Biochemist: The target is a WYL domain-containing protein, perhaps only one domain of it: MKILAEPIDAIVKFKGKEKPIPYKFRYSDAYGRLQEVRVDRILFCDEIKIAGIRALVYRCQSIVNGVEKLYELKYIVPECRWELYKM
The binder is a nanobody, and this is the starting design: QVQLQESGGGLVQAGGSLRLSCAVSGSIASDYNVGWYRQAPGKQREFVASIHSDGYLVYRDSVKGRFTISRDNAKNTVYLQMNSLKPEDTAVYYCNAWKIPDSVGEDLEDYWGQGTQVTVSS

Predicted starting complex, target first:
Amino acid sequence: MKILAEPIDAIVKFKGKEKPIPYKFRYSDAYGRLQEVRVDRILFCDEIKIAGIRALVYRCQSIVNGVEKLYELKYIVPECRWELYKM
Amino acid sequence: QVQLQESGGGLVQAGGSLRLSCAVSGSIASDYNVGWYRQAPGKQREFVASIHSDGYLVYRDSVKGRFTISRDNAKNTVYLQMNSLKPEDTAVYYCNAWKIPDSVGEDLEDYWGQGTQVTVSS
């Protein structure tokens, strides 16, 4: 997978104090077109902490443009924001 | 426990049609995203088509216009209508049902059938 670290808009479920569940997101593809991706599978989620900044990294799988893709979403906890981290 | 049973595979000549069925038991099929994957000998399993719980449809480009996925809620069954079959469609076809779990760390709800053989002769 290639590192993108692209900020995204995401629809996410928060259930109490549990880790958030991303449902879908939008990103700009190589041609500048806005693509909407449904999260099909969350394979695992790891918590990382770098320089005191907590983040959750989700390894996901979806069908994107008819093809299975593995990717990672990152949730940066203190900033309450999501990135398409790797694809 | 959710169980999936495929049927409807067989031998057909190129240009012919088959209708695959995926009968779902142990849960309601419309609560899941349900799809079809296929695997030819010596090749990786590949996505074919899916119908999501909200009715959203996804097709692999190579089958668009030839294959149609549908769901019959009364029979708790998902169908793949395969028209204009080609020899390259020859594979074992697997039904797969999935949905995102309510919590991270729960077991994936990702169920597979045993597969049904589709063979398309020239």
Residue numbers simply run in order along each chain. Where does the nanobody sit, and what holds it there?

Structural biologist: Everything we discuss here, poses and binding effects alike, is computed; nothing has been measured. In the model, the nanobody covers a strand-rich face of the target that mixes charge with grease. Lys13, Lys15, Lys19, Arg38 and Arg41 make much of it basic, Asp40 and Glu68 add acid, and Ile21, Ile42, Cys45 and Ile63 offer hydrophobic surface. From the binder's CDR2, Asp54 forms a salt bridge with the target's Arg38, Tyr56 lies against that same arginine, and Val58 touches Ile63. From CDR3, Trp98 meets Asp40 and Arg41, Ile100 meets Tyr23 and Val39, Asp102 pairs with Lys13, Val104 sits among Lys19, Ile21 and Cys45, and Asp110 pairs with Arg41. The framework residues Tyr37 and Phe47 reach Glu68 and Ile63.

Biochemist: Start in CDR3 with V104T. Which way does binding go?

Structural biologist: Binding is predicted to improve, so this mutant becomes the best design so far. Val104 touches the target's Lys19, Ile21 and Cys45; Thr104 keeps Cys45 and adds Tyr58. Nearby contacts shift in both directions: Pro101 gains Asp40 and Arg41, while Ser103 loses a hydrogen bond to Glu18. Threonine is about valine's size but carries a hydroxyl, which may suit this partly polar surface better.

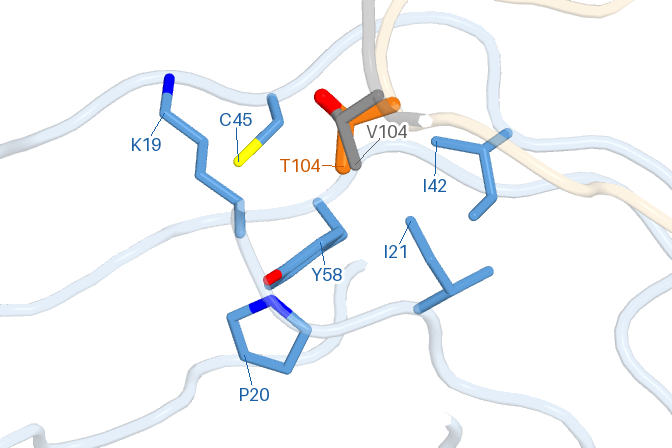
Close-up of V104T, with the old side chain in gray, the new one in orange and the target's Lys19, Pro20, Ile21, Ile42, Cys45 and Tyr58 in blue. In every panel, a dashed line is a polar contact in that particular model; the text follows the consensus of the predictions, so the two can differ.

Biochemist: With Thr104 in place, take D102Q, also in CDR3. What does it do to the interaction?

Structural biologist: The interaction is severely diminished in the prediction, and Asp102 stays. That aspartate forms salt bridges with the target's Lys13 and Lys15, and its backbone hydrogen-bonds to Lys15. Glutamine is neutral, so it can't keep the salt bridges. Whether that accounts for so large a drop is unclear, because the model finds no reliable placement for this mutant and leaves no contacts to compare.

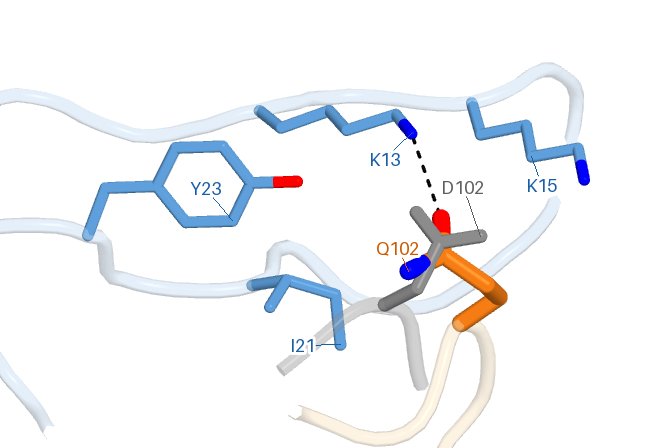
Close-up of D102Q, with the target's Lys13, Lys15, Ile21 and Tyr23.

Biochemist: Now CDR2, and V58I. Up, down or flat?

Structural biologist: Down, and by a large margin, in the prediction; Val58 is kept. It rests against the target's Ile63, and isoleucine is just a slightly larger hydrophobic side chain. Again the modelled pose can't be trusted, so the contacts don't explain the loss.

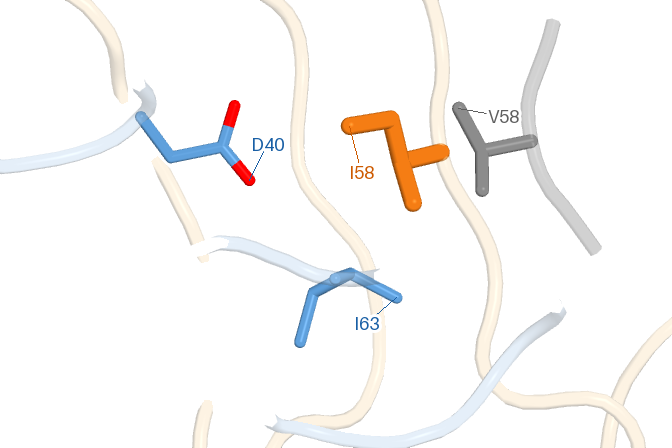
Close-up of V58I, with the target's Asp40 and Ile63.

Biochemist: Staying in CDR2, Y56Q. Is it a worse binder than the best design so far?

Structural biologist: Yes, it is predicted to bind far worse, so the swap is dropped. Tyr56 lies against the target's Arg38. Glutamine is polar but has no aromatic ring to offer that arginine, which may be what costs it. No dependable pose emerges to show what replaces the contact.

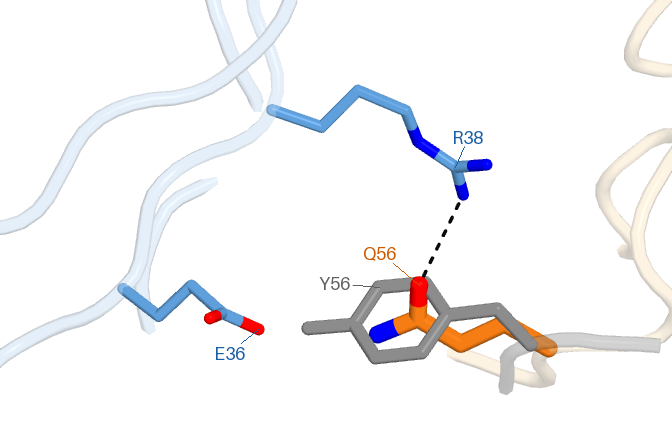
Close-up of Y56Q, with the target's Glu36 and Arg38.

Biochemist: And a greasy side chain at the same place, Y56L?

Structural biologist: Binding is predicted to deteriorate sharply here too, and Tyr56 remains. Leucine is hydrophobic but not aromatic, so it also lacks the ring that tyrosine sets against the target's Arg38. The model can't place this mutant with confidence either.

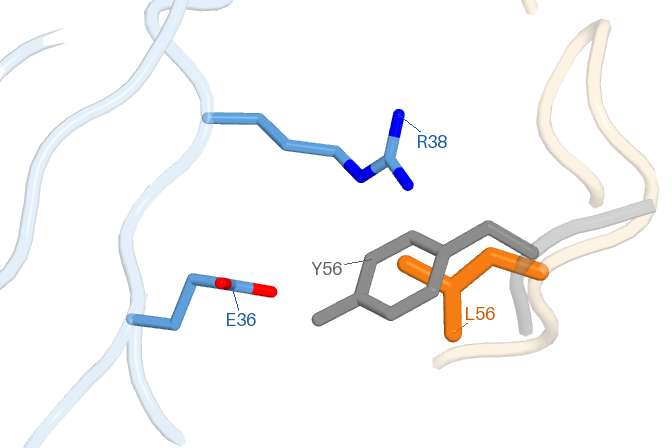
Close-up of Y56L, with the target's Glu36 and Arg38.

Biochemist: Then Y56H, which keeps a ring. How does the interaction change?

Structural biologist: It is diminished, plainly though not drastically, according to the prediction, and the best design so far is unchanged. His56 still lies against the target's Arg38, as Tyr56 does. Its ring is smaller, so it probably covers the arginine less fully.

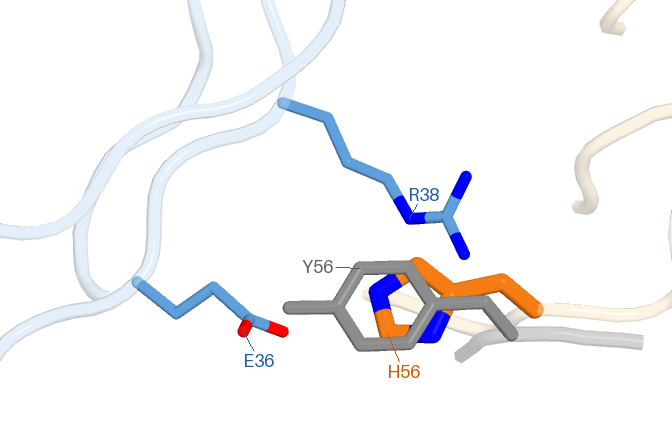
Close-up of Y56H, with the target's Glu36 and Arg38.

Biochemist: Move along CDR2 to H52F. Up, down or flat?

Structural biologist: Down, by prediction, so His52 stays. His52 both touches the target's Arg38 and hydrogen-bonds to it. Phe52 touches Arg38 and Asp40 but has no polar group to hydrogen-bond with, a likely part of the cost. Elsewhere, the binder's Arg45 loses its salt bridge with the target's Glu68, while Tyr37 trades its contact with Glu68 for a hydrogen bond to Arg41.

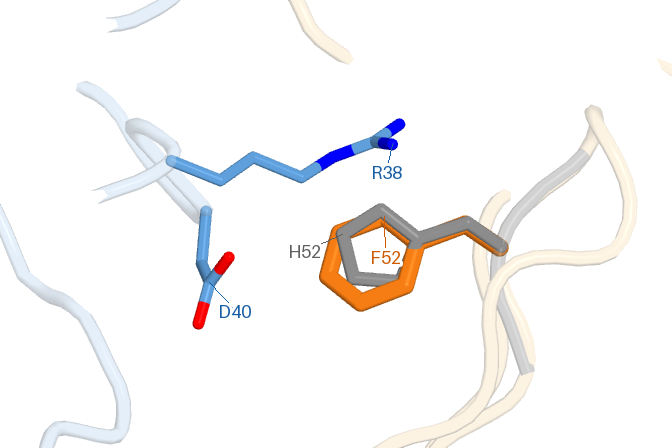
Close-up of H52F, the old binder laid onto the new pose, with the target's Arg38 and Asp40.

Biochemist: Same position, H52Y. Is this a worse binder than the best design so far?

Structural biologist: No, it is predicted to bind better, and it becomes the best design so far. Tyr52 lies against the target's Arg38 and Asp40 and hydrogen-bonds to Asp40, replacing the histidine's bond to Arg38. Tyrosine combines a large ring with a hydroxyl, which seems to suit a spot where an arginine and an aspartate sit together. One contact weakens: Val58 no longer rests firmly against Ile63.

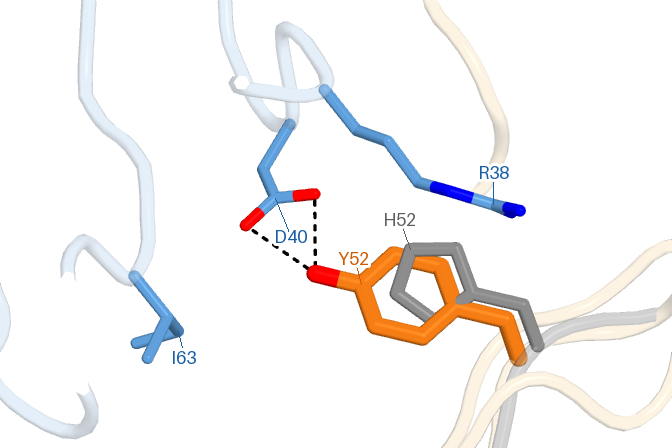
Close-up of H52Y, with the target's Arg38, Asp40 and Ile63.

Biochemist: On this Tyr52 background, D102Q again. Which way does binding go?

Structural biologist: No change in either direction is predicted, so Asp102 is kept. The aspartate's salt bridges with the target's Lys13 and Lys15 disappear, as does the backbone hydrogen bond to Lys15. Gln102 only grazes Lys13 and Ile21. Those lost contacts seem to carry little net weight here, unlike the large drop with His52, and the contacts don't show why the two backgrounds differ.

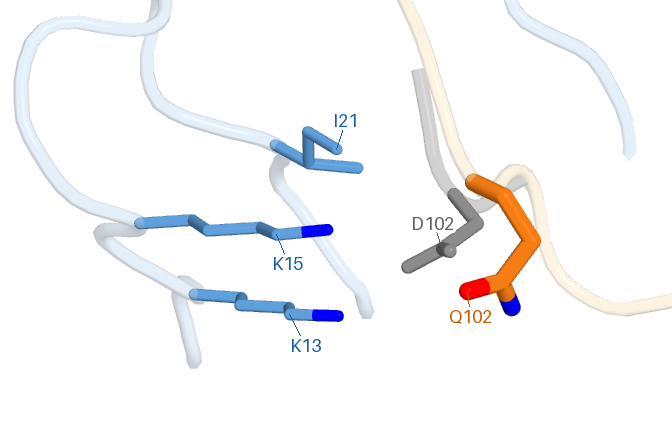
Close-up of D102Q on the Tyr52 background, with the target's Lys13, Lys15 and Ile21.

Biochemist: And V58I on the same background. What happens to the interaction?

Structural biologist: It is enhanced in the prediction, and this mutant becomes the best design so far. With Tyr52 present, Val58 makes only slight contact with the target's Ile63 and Gly66, whereas Ile58 sits properly against Ile63. The bulkier hydrophobic side chain probably fills that space better. Why the same swap fares so badly beside His52 remains unexplained.

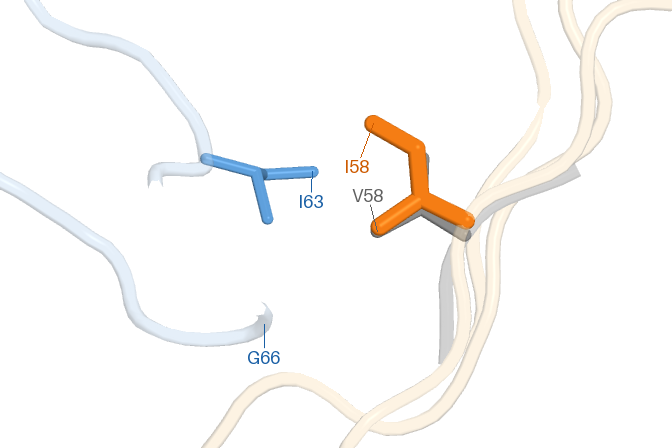
Close-up of V58I on the Tyr52 background, with the target's Ile63 and Gly66.

Biochemist: Now D102Q with both Tyr52 and Ile58 in place. Up, down or flat?

Structural biologist: Flat, in the prediction, and Asp102 stays. The salt bridges with the target's Lys13 and Lys15 go, but the backbone hydrogen bond to Lys15 survives. As before, the charge appears dispensable on a background with Tyr52.

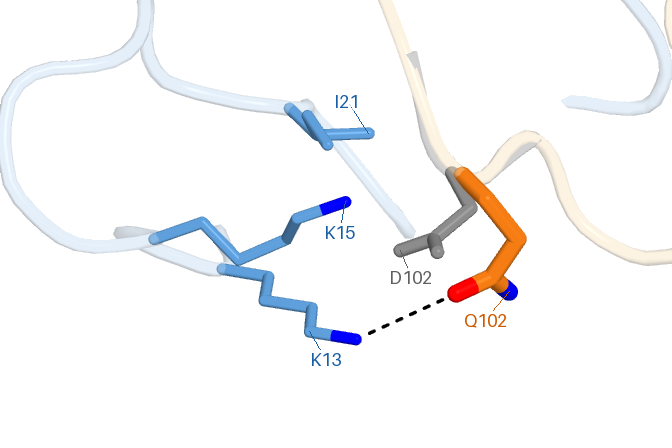
Close-up of D102Q with Tyr52 and Ile58 in place, with the target's Lys13, Lys15 and Ile21.

Biochemist: Back to position 52 with Y52E. Is it worse than the best design so far?

Structural biologist: Yes, far worse as modelled, and Tyr52 is retained. Glutamate gives up the ring that lies against the target's Arg38 and Asp40, and it brings a negative charge close to Asp40, where repulsion is likely. No trustworthy pose results, so the new contacts can't be checked.

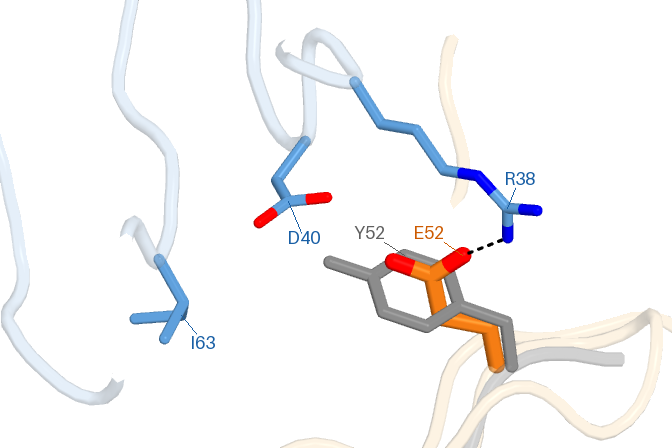
Close-up of Y52E, with the target's Arg38, Asp40 and Ile63.

Biochemist: What about CDR1, with A29V?

Structural biologist: Binding is predicted to hold level, and Ala29 is kept. Neither alanine nor valine has a lasting contact with the target, so a small change in hydrophobic bulk here probably has little to act on.

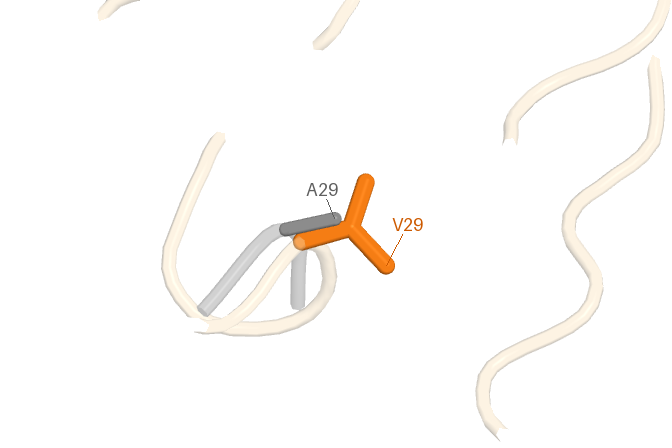
Close-up of A29V, where no target residue is close enough to be drawn.

Biochemist: Next, three CDR3 swaps in one mutant: I100H, D102Q and D110Y. How does the interaction change?

Structural biologist: It is enhanced in the prediction, and all three swaps are carried into the best design so far. Ile100 touches only the target's Tyr23; His100 touches Tyr23 and Val39 and hydrogen-bonds to the backbone of Pro22 and Val39. Gln102 loses the salt bridges to Lys13 and Lys15 but keeps its backbone bond to Lys15. At 110, a salt bridge with Arg41 gives way to a tyrosine lying against that arginine. Asn96 loses its hydrogen bond to Arg41, and Thr104 gains Ile42. Polar histidine may suit the exposed backbone, but the gain belongs to the set. D102Q alone is flat on the preceding design, and the other two are not separated.

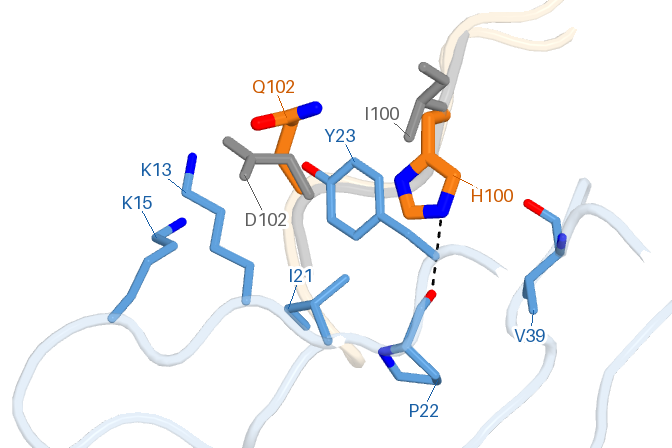
Close-up of D102Q and I100H in the triple mutant, with the target's Lys13, Lys15, Ile21, Pro22, Tyr23 and Val39.

Biochemist: On that triple mutant, Y52H. Up, down or flat?

Structural biologist: Down, and heavily, in the prediction, so Tyr52 stays. His52 still touches the target's Arg38 and Asp40, but its hydrogen bond goes to Arg38 instead of Asp40. Thr104 also loses Ile42 and Tyr58. The smaller ring probably serves this spot less well, though that alone may not explain the size of the drop.

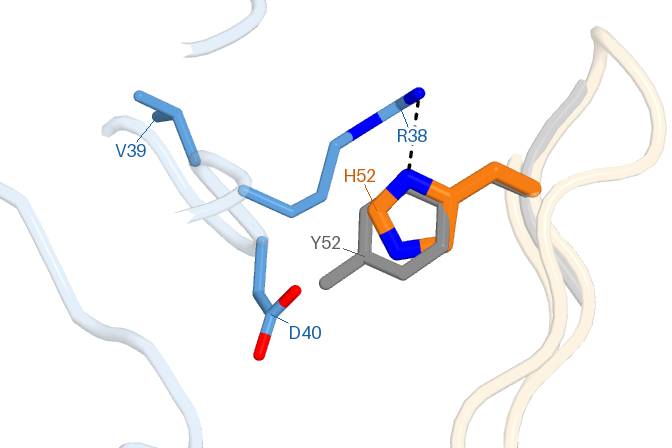
Close-up of Y52H, the old binder laid onto the new pose, with the target's Arg38, Val39 and Asp40.

Biochemist: And H100R in CDR3. Is it a worse binder than the best design so far?

Structural biologist: No, it is predicted to bind about the same, and His100 is kept. Arg100 still touches the target's Tyr23 but loses Val39 and the hydrogen bonds to the backbone of Pro22 and Val39. Pro101 picks up Val39, which may offset part of that, while Gln102 loses its backbone bond to Lys15.

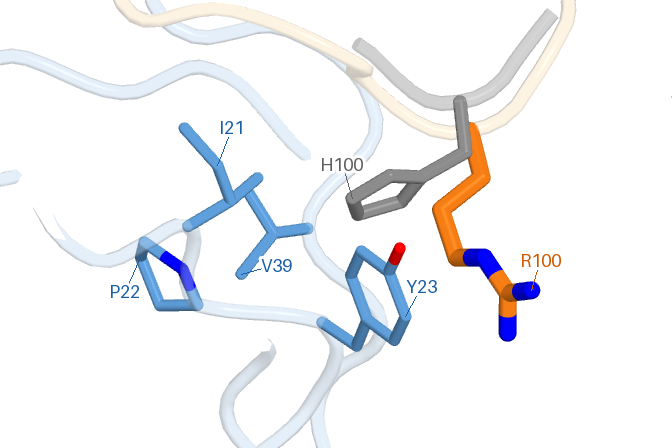
Close-up of H100R, with the target's Ile21, Pro22, Tyr23 and Val39.

Biochemist: Then Q102I. Which way does binding go?

Structural biologist: Neither way, by prediction, so Gln102 remains. Its backbone hydrogen bond to the target's Lys15 is lost, and Ile102 makes only a glancing contact with Ile21. The side chain at 102 seems to matter little in this design.

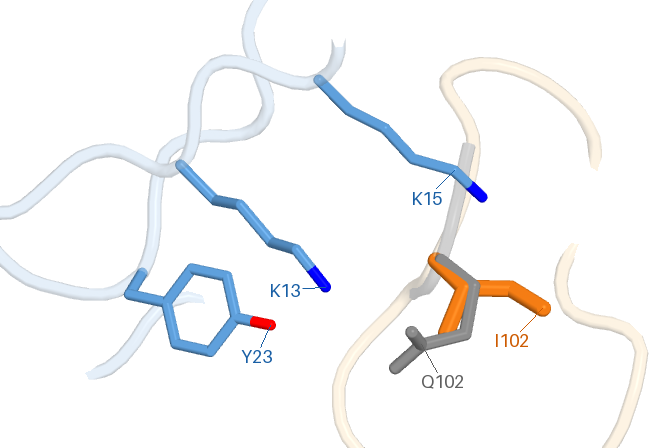
Close-up of Q102I, with the target's Lys13, Lys15 and Tyr23.

Biochemist: So which design comes out on top, and how does it compare with the start?

Structural biologist: The triple mutant does. It carries H52Y, V58I, I100H, D102Q, V104T and D110Y, and is predicted to bind far better than the starting design. Its sequence is: QVQLQESGGGLVQAGGSLRLSCAVSGSIASDYNVGWYRQAPGKQREFVASIYSDGYLIYRDSVKGRFTISRDNAKNTVYLQMNSLKPEDTAVYYCNAWKHPQSTGEDLEYYWGQGTQVTVSS

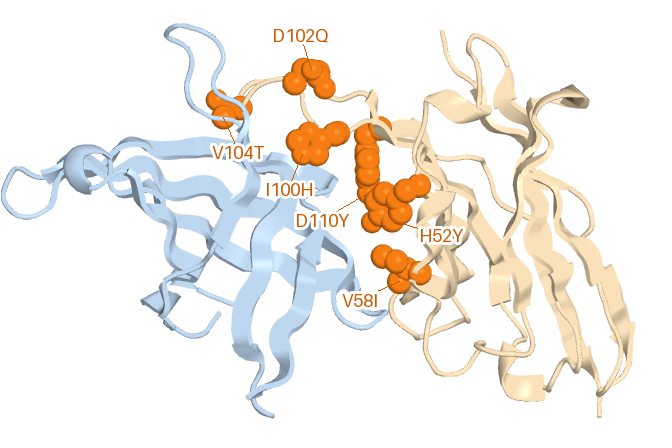
The whole final complex, with the target in pale blue, the binder in pale orange and the side chains that differ from the start as orange spheres.

Biochemist: What, then, does this target want from a binder?

Structural biologist: The predictions favor large aromatic side chains in CDR2 against the target's Arg38. Position 56 wants tyrosine: histidine is worse, and glutamine and leucine far worse, all tested beside His52. Position 52 also wants tyrosine, which adds a hydrogen bond to Asp40; phenylalanine and histidine fall short, and glutamate should be avoided. Position 58 favors isoleucine against Ile63, but only once Tyr52 is there.

Biochemist: And CDR3?

Structural biologist: Threonine is favored over valine at 104, near Cys45 and Tyr58. Position 102 tolerates aspartate, glutamine or isoleucine in designs with Tyr52, so a salt bridge to the lysines isn't essential there, though D102Q looks very costly beside His52. Histidine and arginine look equivalent at 100. His100 and Tyr110 arrive in a winning set, so their separate value is open. The unvaried contacts are worth keeping too: Asp54 with Arg38, Trp98 with Asp40, Phe47 with Ile63, and the binder's Arg45 with Glu68. Above all, the predictions favor retesting a swap when its neighbors change, since V58I and D102Q each fare differently on different backgrounds.